# Substitutions in a minibinder against an Ignicoccus DUF211 protein

The starting design is a 66-residue helical minibinder set against the strands of a DUF211 domain-containing protein from Ignicoccus. All structures are computed, and each change in binding reflects how a structure prediction model rates the mutant's interface, not a measurement.

Target sequence: MGKIKRLLLDTLKPLKGLSIIDIAKEIVDMEGLGRVTIKVDEMDVETVTLSIIVEGDDIDFEKLKAALEERGVVIHSIDEVTAEKE

Starting design: RFEPPEYTDEDFQRIERYAAQRVAGASPAAKQKWLDRWRTYLLFAYKLSDEQIAGIDAMLAELAAQ

The predicted pose of the binder on its target:
């Protein structure tokens, strides 16, 4: 069964709220993750659009989605997925 | 911990004005891409009733048709 090694997420969050520095630090601590990269793509009056790259050994997408949502980040789309054979 | 706030009539009016301004003059493809992303955000960022969701969808549909 293949394992998910990398995801590129197109996301949005409220301008007010947890900083991307804190989000990156908290998310990367999740089991199965090794690196989180967050790029601000666009800033509006109320929102920030973020490209988030998550890298790990066996990424659990549903847990990642829930952890991001708890921190005010909603996923609009998965733009890239990298999987590897076991 | 993120907790979405209640959605008010003032929020709707502000959002409608902003969305209209934001997509003014955009190509049809660019406009639709932005509106789709904004729907994702709004449905997440606020506590919404079914009526309020319908109102948001109606507003987005009107903007898409312009």
């Amino acid at each position: 069964m293949g394992k998910i090694k990398r995801l590129l997420l197109d996301t949005l969050k409220p301008l007010k709220g947890l900083s991307i520095i804190d989000i990156a630090k908290e998310i990367v601590d999740m089991e199965g993750l090794g690196r989180v990269t967050i790029k601000v793509d666009e800033m509006d009056v109320e929102t920030v659009t973020l490209s988030i790259i998550v890298e790990g050994d066996d990424i659990d997408f549903e847990k990642l989605k829930a952890a991001l949502e708890e921190r005010g980040v909603v996923i609009h789309s998965i733009d890239e997925v990298t999987a590897e054979k076991e | 911990r993120f907790e979405p706030p209640e959605y008010t009539d003032e929020d709707f009016q502000r959002i409608e004005r902003y969305a209209a301004q934001r997509v003014a003059g955009a190509s049809p493809a660019a406009k639709q891409k932005w509106l789709d992303r904004w729907r994702t955000y709004l449905l997440f960022a606020y506590k919404l009733s079914d009526e309020q969701i319908a109102g948001i969808d109606a507003m987005l549909a009107e903007l898409a048709a312009q």

Binder helix 2 supplies much of the interface. Its R37 forms a salt bridge with target D10 and lies against target L12 and H76, while W38 rests on target T47. Binder T40 meets target V74 and H76, Y41 covers target L12, P14, E46 and T47, and F44 sits against target E69 and G72 to V74.

From helix 1, R14, Y18 and R22 face the target's acidic stretch from E42 to E46, and binder Y46, in a loop, hydrogen-bonds to target E46. Near the binder's N terminus, F2 lies on target P14 and G72 and shares a backbone hydrogen bond with target E70.

## Helix 2 and the N-terminal loop

P28A leaves computed binding about the same. Neither proline nor alanine at this early position in helix 2 keeps contact with the target. The starting design remains the parent, the best design so far and the basis of each new mutant.

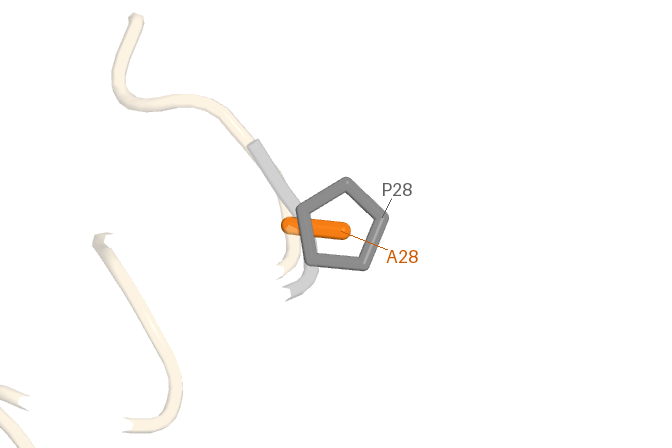
P28A, with no target residue near enough to draw; close-ups show the old side chain in gray, the new one in orange and target residues in blue. Throughout, dashed lines are the polar contacts of just the one model drawn; the description keeps to bonds found in a majority of the models.

D36Y is expected to reduce affinity. The aspartate only grazes target H76, whereas tyrosine packs against it. The added contact does not explain the loss, but it shows that covering more of the target need not help.

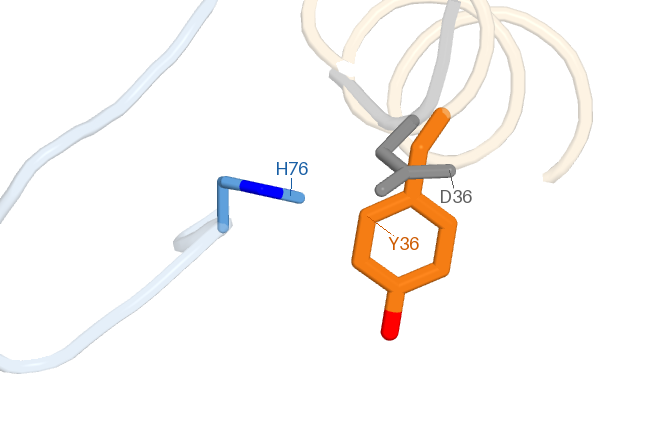
D36Y beside target H76.

With F2H, D36H and F44L together, computed binding drops sharply. The mutant cannot be placed reliably, so its contacts are unknown. Removing both phenylalanines around target G72 is a plausible cause, although no single substitution can be blamed.

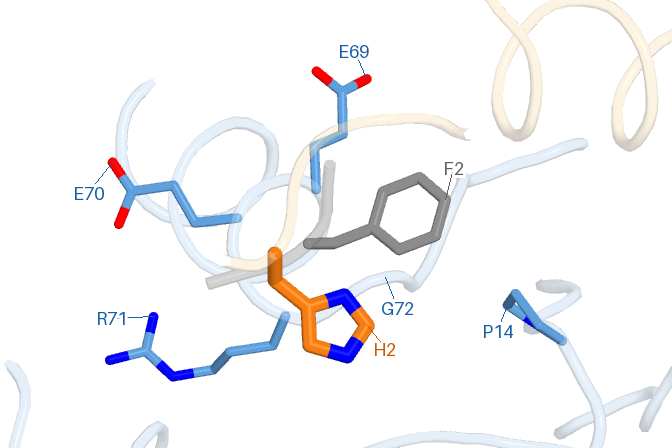
F2H, overlaid on the parent's pose, with target P14 and E69 to G72.

The F2Q and R37K mutant has lower computed binding. Lysine preserves the salt bridge to target D10 and the packing on target L12 and H76. Glutamine gives up the contacts of F2, backbone hydrogen bond included, which suggests that position 2 bears the cost.

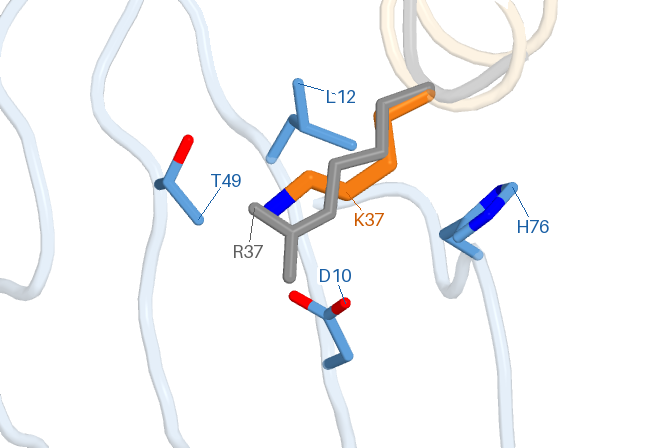
R37K with target D10, L12, T49 and H76.

Combining R1N, D36F and F44Y is expected to reduce affinity greatly. In the parent, R1 and D36 are peripheral, while F44 fits against target E69 and G72 to V74. An added hydroxyl may suit that site poorly, but the modelled placement is too uncertain to tell.

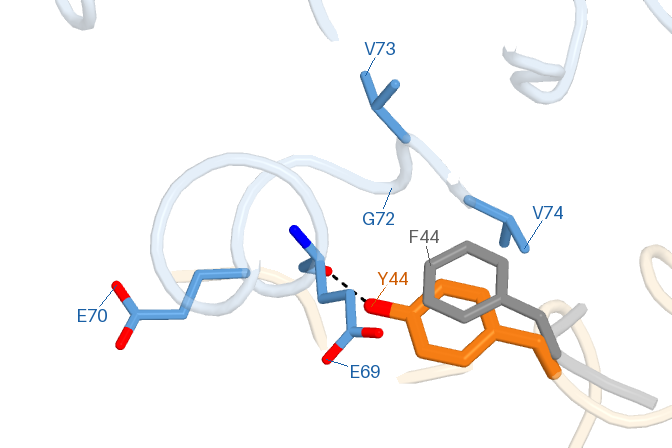
F44Y with target E69, E70 and G72 to V74.

F2E, R37M and F44R together send computed binding far down. No dependable binding arrangement emerges. Charged side chains replace both phenyl rings, and methionine cannot form a salt bridge with target D10, so any of these changes could contribute.

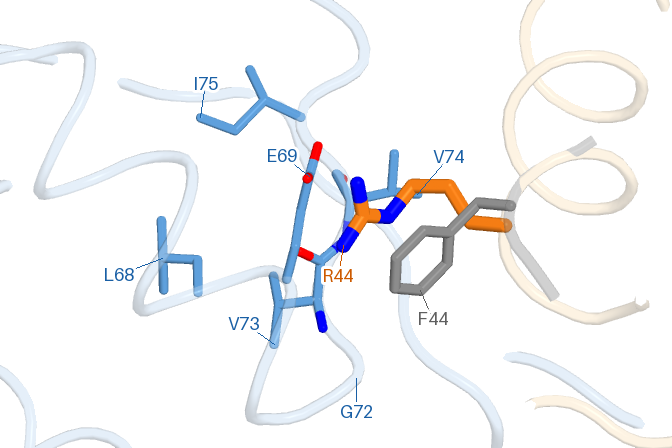
F44R, overlaid on the parent's pose, with target L68, E69 and G72 to I75.

R1K makes no appreciable difference to predicted affinity and is not kept. Both side chains are positive, and both merely brush target E70.

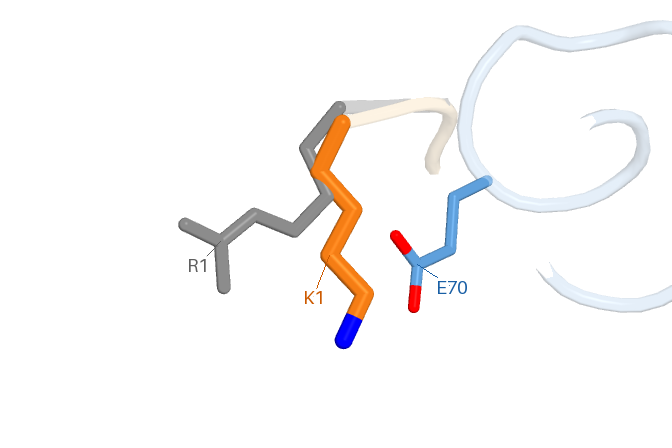
R1K near target E70.

R37N alone causes a large fall in computed binding. Asparagine still touches target L12 and hydrogen-bonds to target H76, and binder W34 gains a hydrogen bond to target D44, but the salt bridge to target D10 is gone. Neutral hydrogen bonds apparently cannot replace a long, positive side chain that reaches this carboxylate.

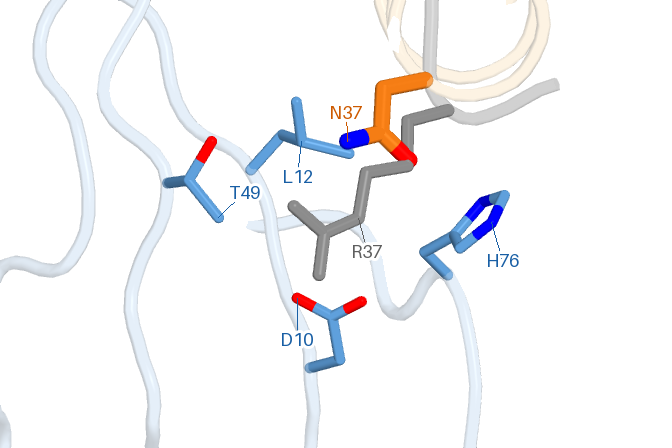
R37N with target D10, L12, T49 and H76.

## Around the target's acidic stretch

W38R is expected to enhance affinity, and this mutant becomes the parent. Tryptophan's packing on target T47 gives way to glancing contacts with target D44, V45 and T47, while binder Y41 trades target E46 for K13. Arginine forms no salt bridge in this model, so the gain may reflect a general attraction to the acidic surroundings.

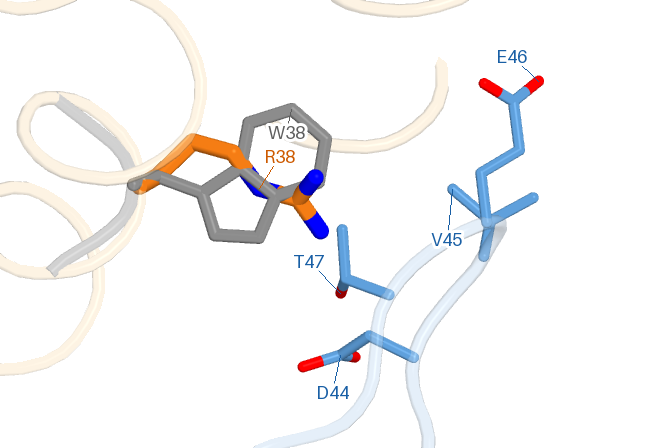
W38R with target D44 to T47.

Computed binding goes up with Y18N, A20R and G55A, all of which are carried forward. Binder position 18 stays against target V45, but its hydrogen bond moves from target D44 to E46. Binder R38 now forms a salt bridge with target D44, perhaps using room vacated by the tyrosine, while F2 slips off target P14. Binder R20 and A55 make no lasting target contact. Alanine could steady helix 3 relative to glycine, but the individual contributions are unresolved.

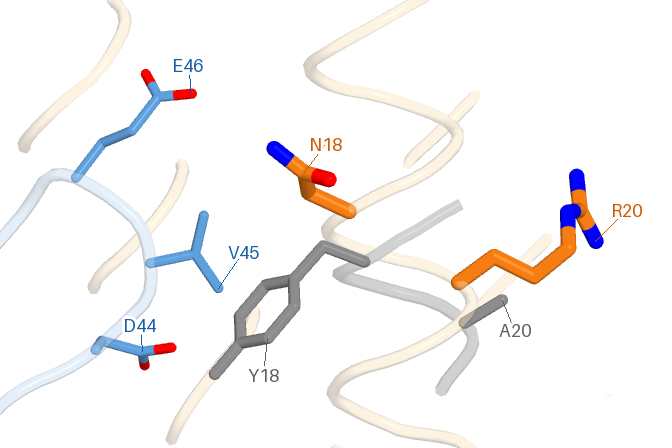
Y18N and A20R with target D44, V45 and E46.

## The N-terminal loop and the strand face

Pairing R1Y with R37N lowers computed binding steeply. Tyrosine adds packing on target E70 and R71, and asparagine keeps contact with target L12 and H76. The salt bridge to target D10 is again missing, the likeliest cause given the result for R37N alone.

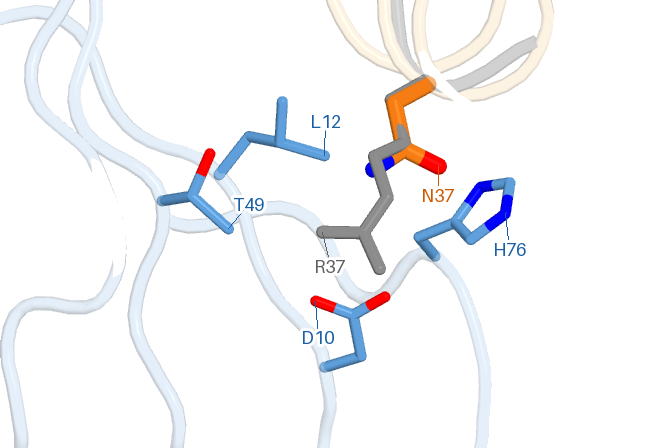
R37N in the double mutant, with target D10, L12, T49 and H76.

P5E with Y7F raises computed binding, and both join the parent. Neither loop position holds a target contact before or after, but binder F2 regains its packing on target P14. The substitutions may act indirectly, by changing how the loop presents that ring.

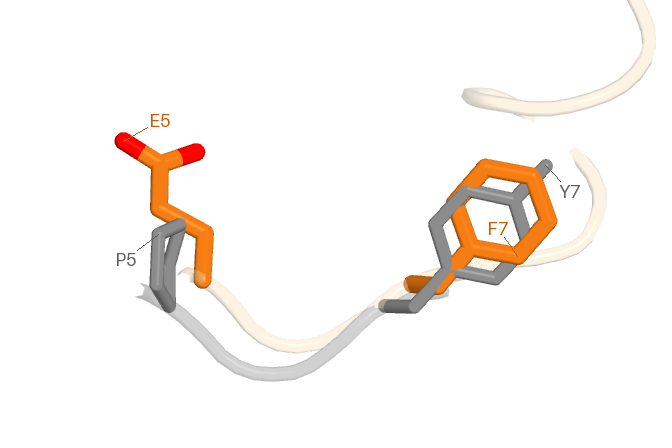
P5E and Y7F, with no target residue near enough to draw.

The F2M, D36F and Y41F mutant is expected to have much lower affinity. Methionine and F41 retain their predecessors' contacts, and F36 adds packing on target H76. Binder R1 settles against target E70 but also approaches the like charge of target R71. That repulsion, or bulk at position 36 as in D36Y, may contribute, although the contacts do not account for so large a loss.

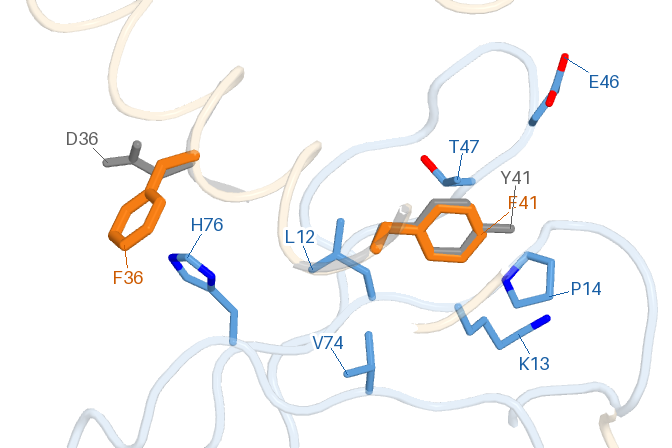
Y41F and D36F with target L12, K13, P14, E46, T47, V74 and H76.

## Helix 1 and the acidic edge

Computed binding goes down with N18E and R22A. Alanine abolishes the salt bridges to target E42 and D44. Binder N18, which only grazes target E46 in this parent, becomes a glutamate that lies on target V45, close to the negative charge of E46. Both changes plausibly worsen the charge match.

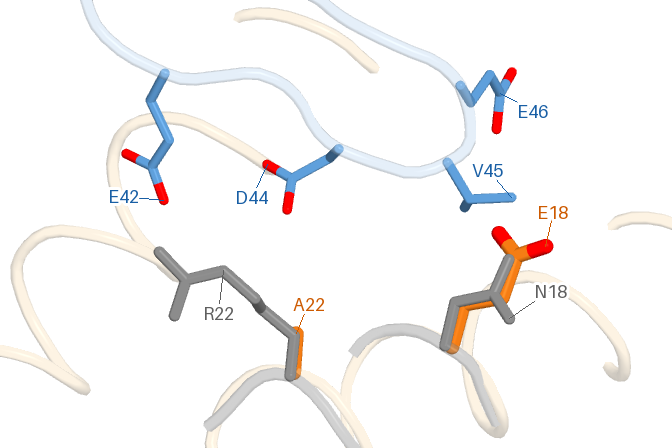
N18E and R22A with target E42, D44, V45 and E46.

A large reduction in affinity is predicted for F2D, R22T and F44Y. Aspartate only skims target E70 and G72, and threonine loses the salt bridges to target E42 and D44. Tyrosine hydrogen-bonds to the backbone of target E69 but leaves target V73. New contacts elsewhere, including a salt bridge from binder R37 to target E42, apparently fail to compensate.

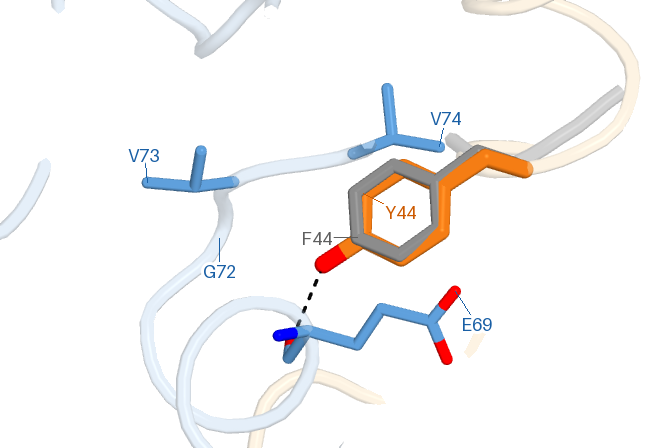
F44Y with target E69, G72, V73 and V74.

Together, R14S, R22K and D36V reduce computed binding. Lysine maintains the salt bridges to target E42 and D44, serine loses the one to target E46, and valine packs on target H76. The lost charge pair or the replacement of D36 therefore seems a likelier cause than R22K.

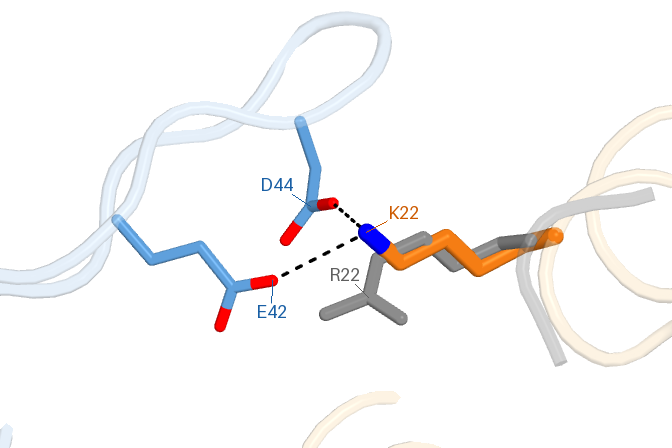
R22K with target E42 and D44.

F2H, R14V and R22A are jointly expected to reduce affinity. Histidine keeps the backbone bond to target E70 and the contact with G72, but not that with P14. Helix 1 loses its salt bridges, while binder R37 and R38 pick up target E42 and E46, respectively, which may cushion the loss.

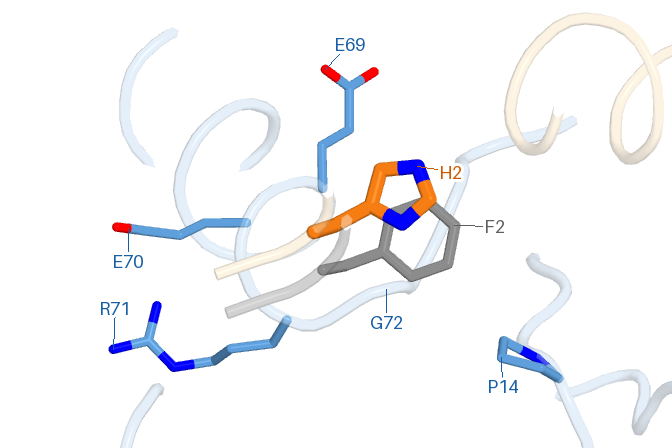
F2H with target P14 and E69 to G72.

With R38K, computed binding is essentially unchanged, and the parent keeps arginine. Lysine loses the salt bridge to target D44 and the hydrogen bond to target T47. Elsewhere, binder W34 packs on target D44 and F2 leaves target P14. Positive charge at position 38 may thus matter more than exact pairing, and F2's contact with target P14 does not by itself decide the outcome.

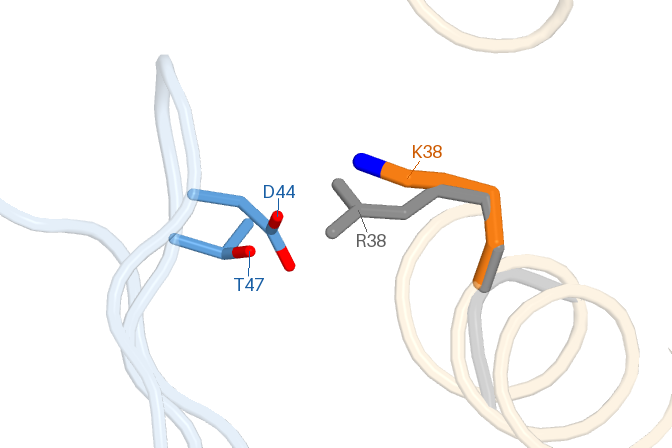
R38K with target D44 and T47.

## The interface as a whole

The best design carries P5E, Y7F, Y18N, A20R, W38R and G55A. Its computed binding is far above that of the starting design, and its interface is predicted with confidence.

Final design: RFEPEEFTDEDFQRIERNARQRVAGASPAAKQKWLDRRRTYLLFAYKLSDEQIAAIDAMLAELAAQ

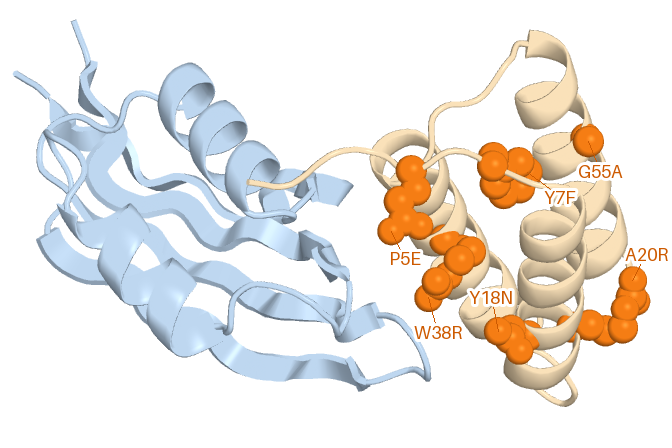
The final complex, with the target in pale blue, the binder in pale orange and side chains that differ from the start as orange spheres.

The predictions favor a binder that combines aromatic packing with positive charge aimed at the target's carboxylates. The clearest preference is for a long, basic side chain at binder position 37, reaching target D10. Arginine or lysine suits position 38, and R14 and R22 complement target E46, E42 and D44. The best design also keeps T40, never varied, against target V74 and H76, Y41 over target L12 to P14, and F2 and F44 around target G72. Support for R14, R22 and these aromatic residues comes only from combined substitutions, as does that for N18 and the changes away from the interface.

The predictions disfavor a short, neutral residue at position 37 and a bulky ring at position 36. Less directly, they argue against replacing F2 or F44, stripping positive charge from helix 1, or placing an acidic side chain beside target E46.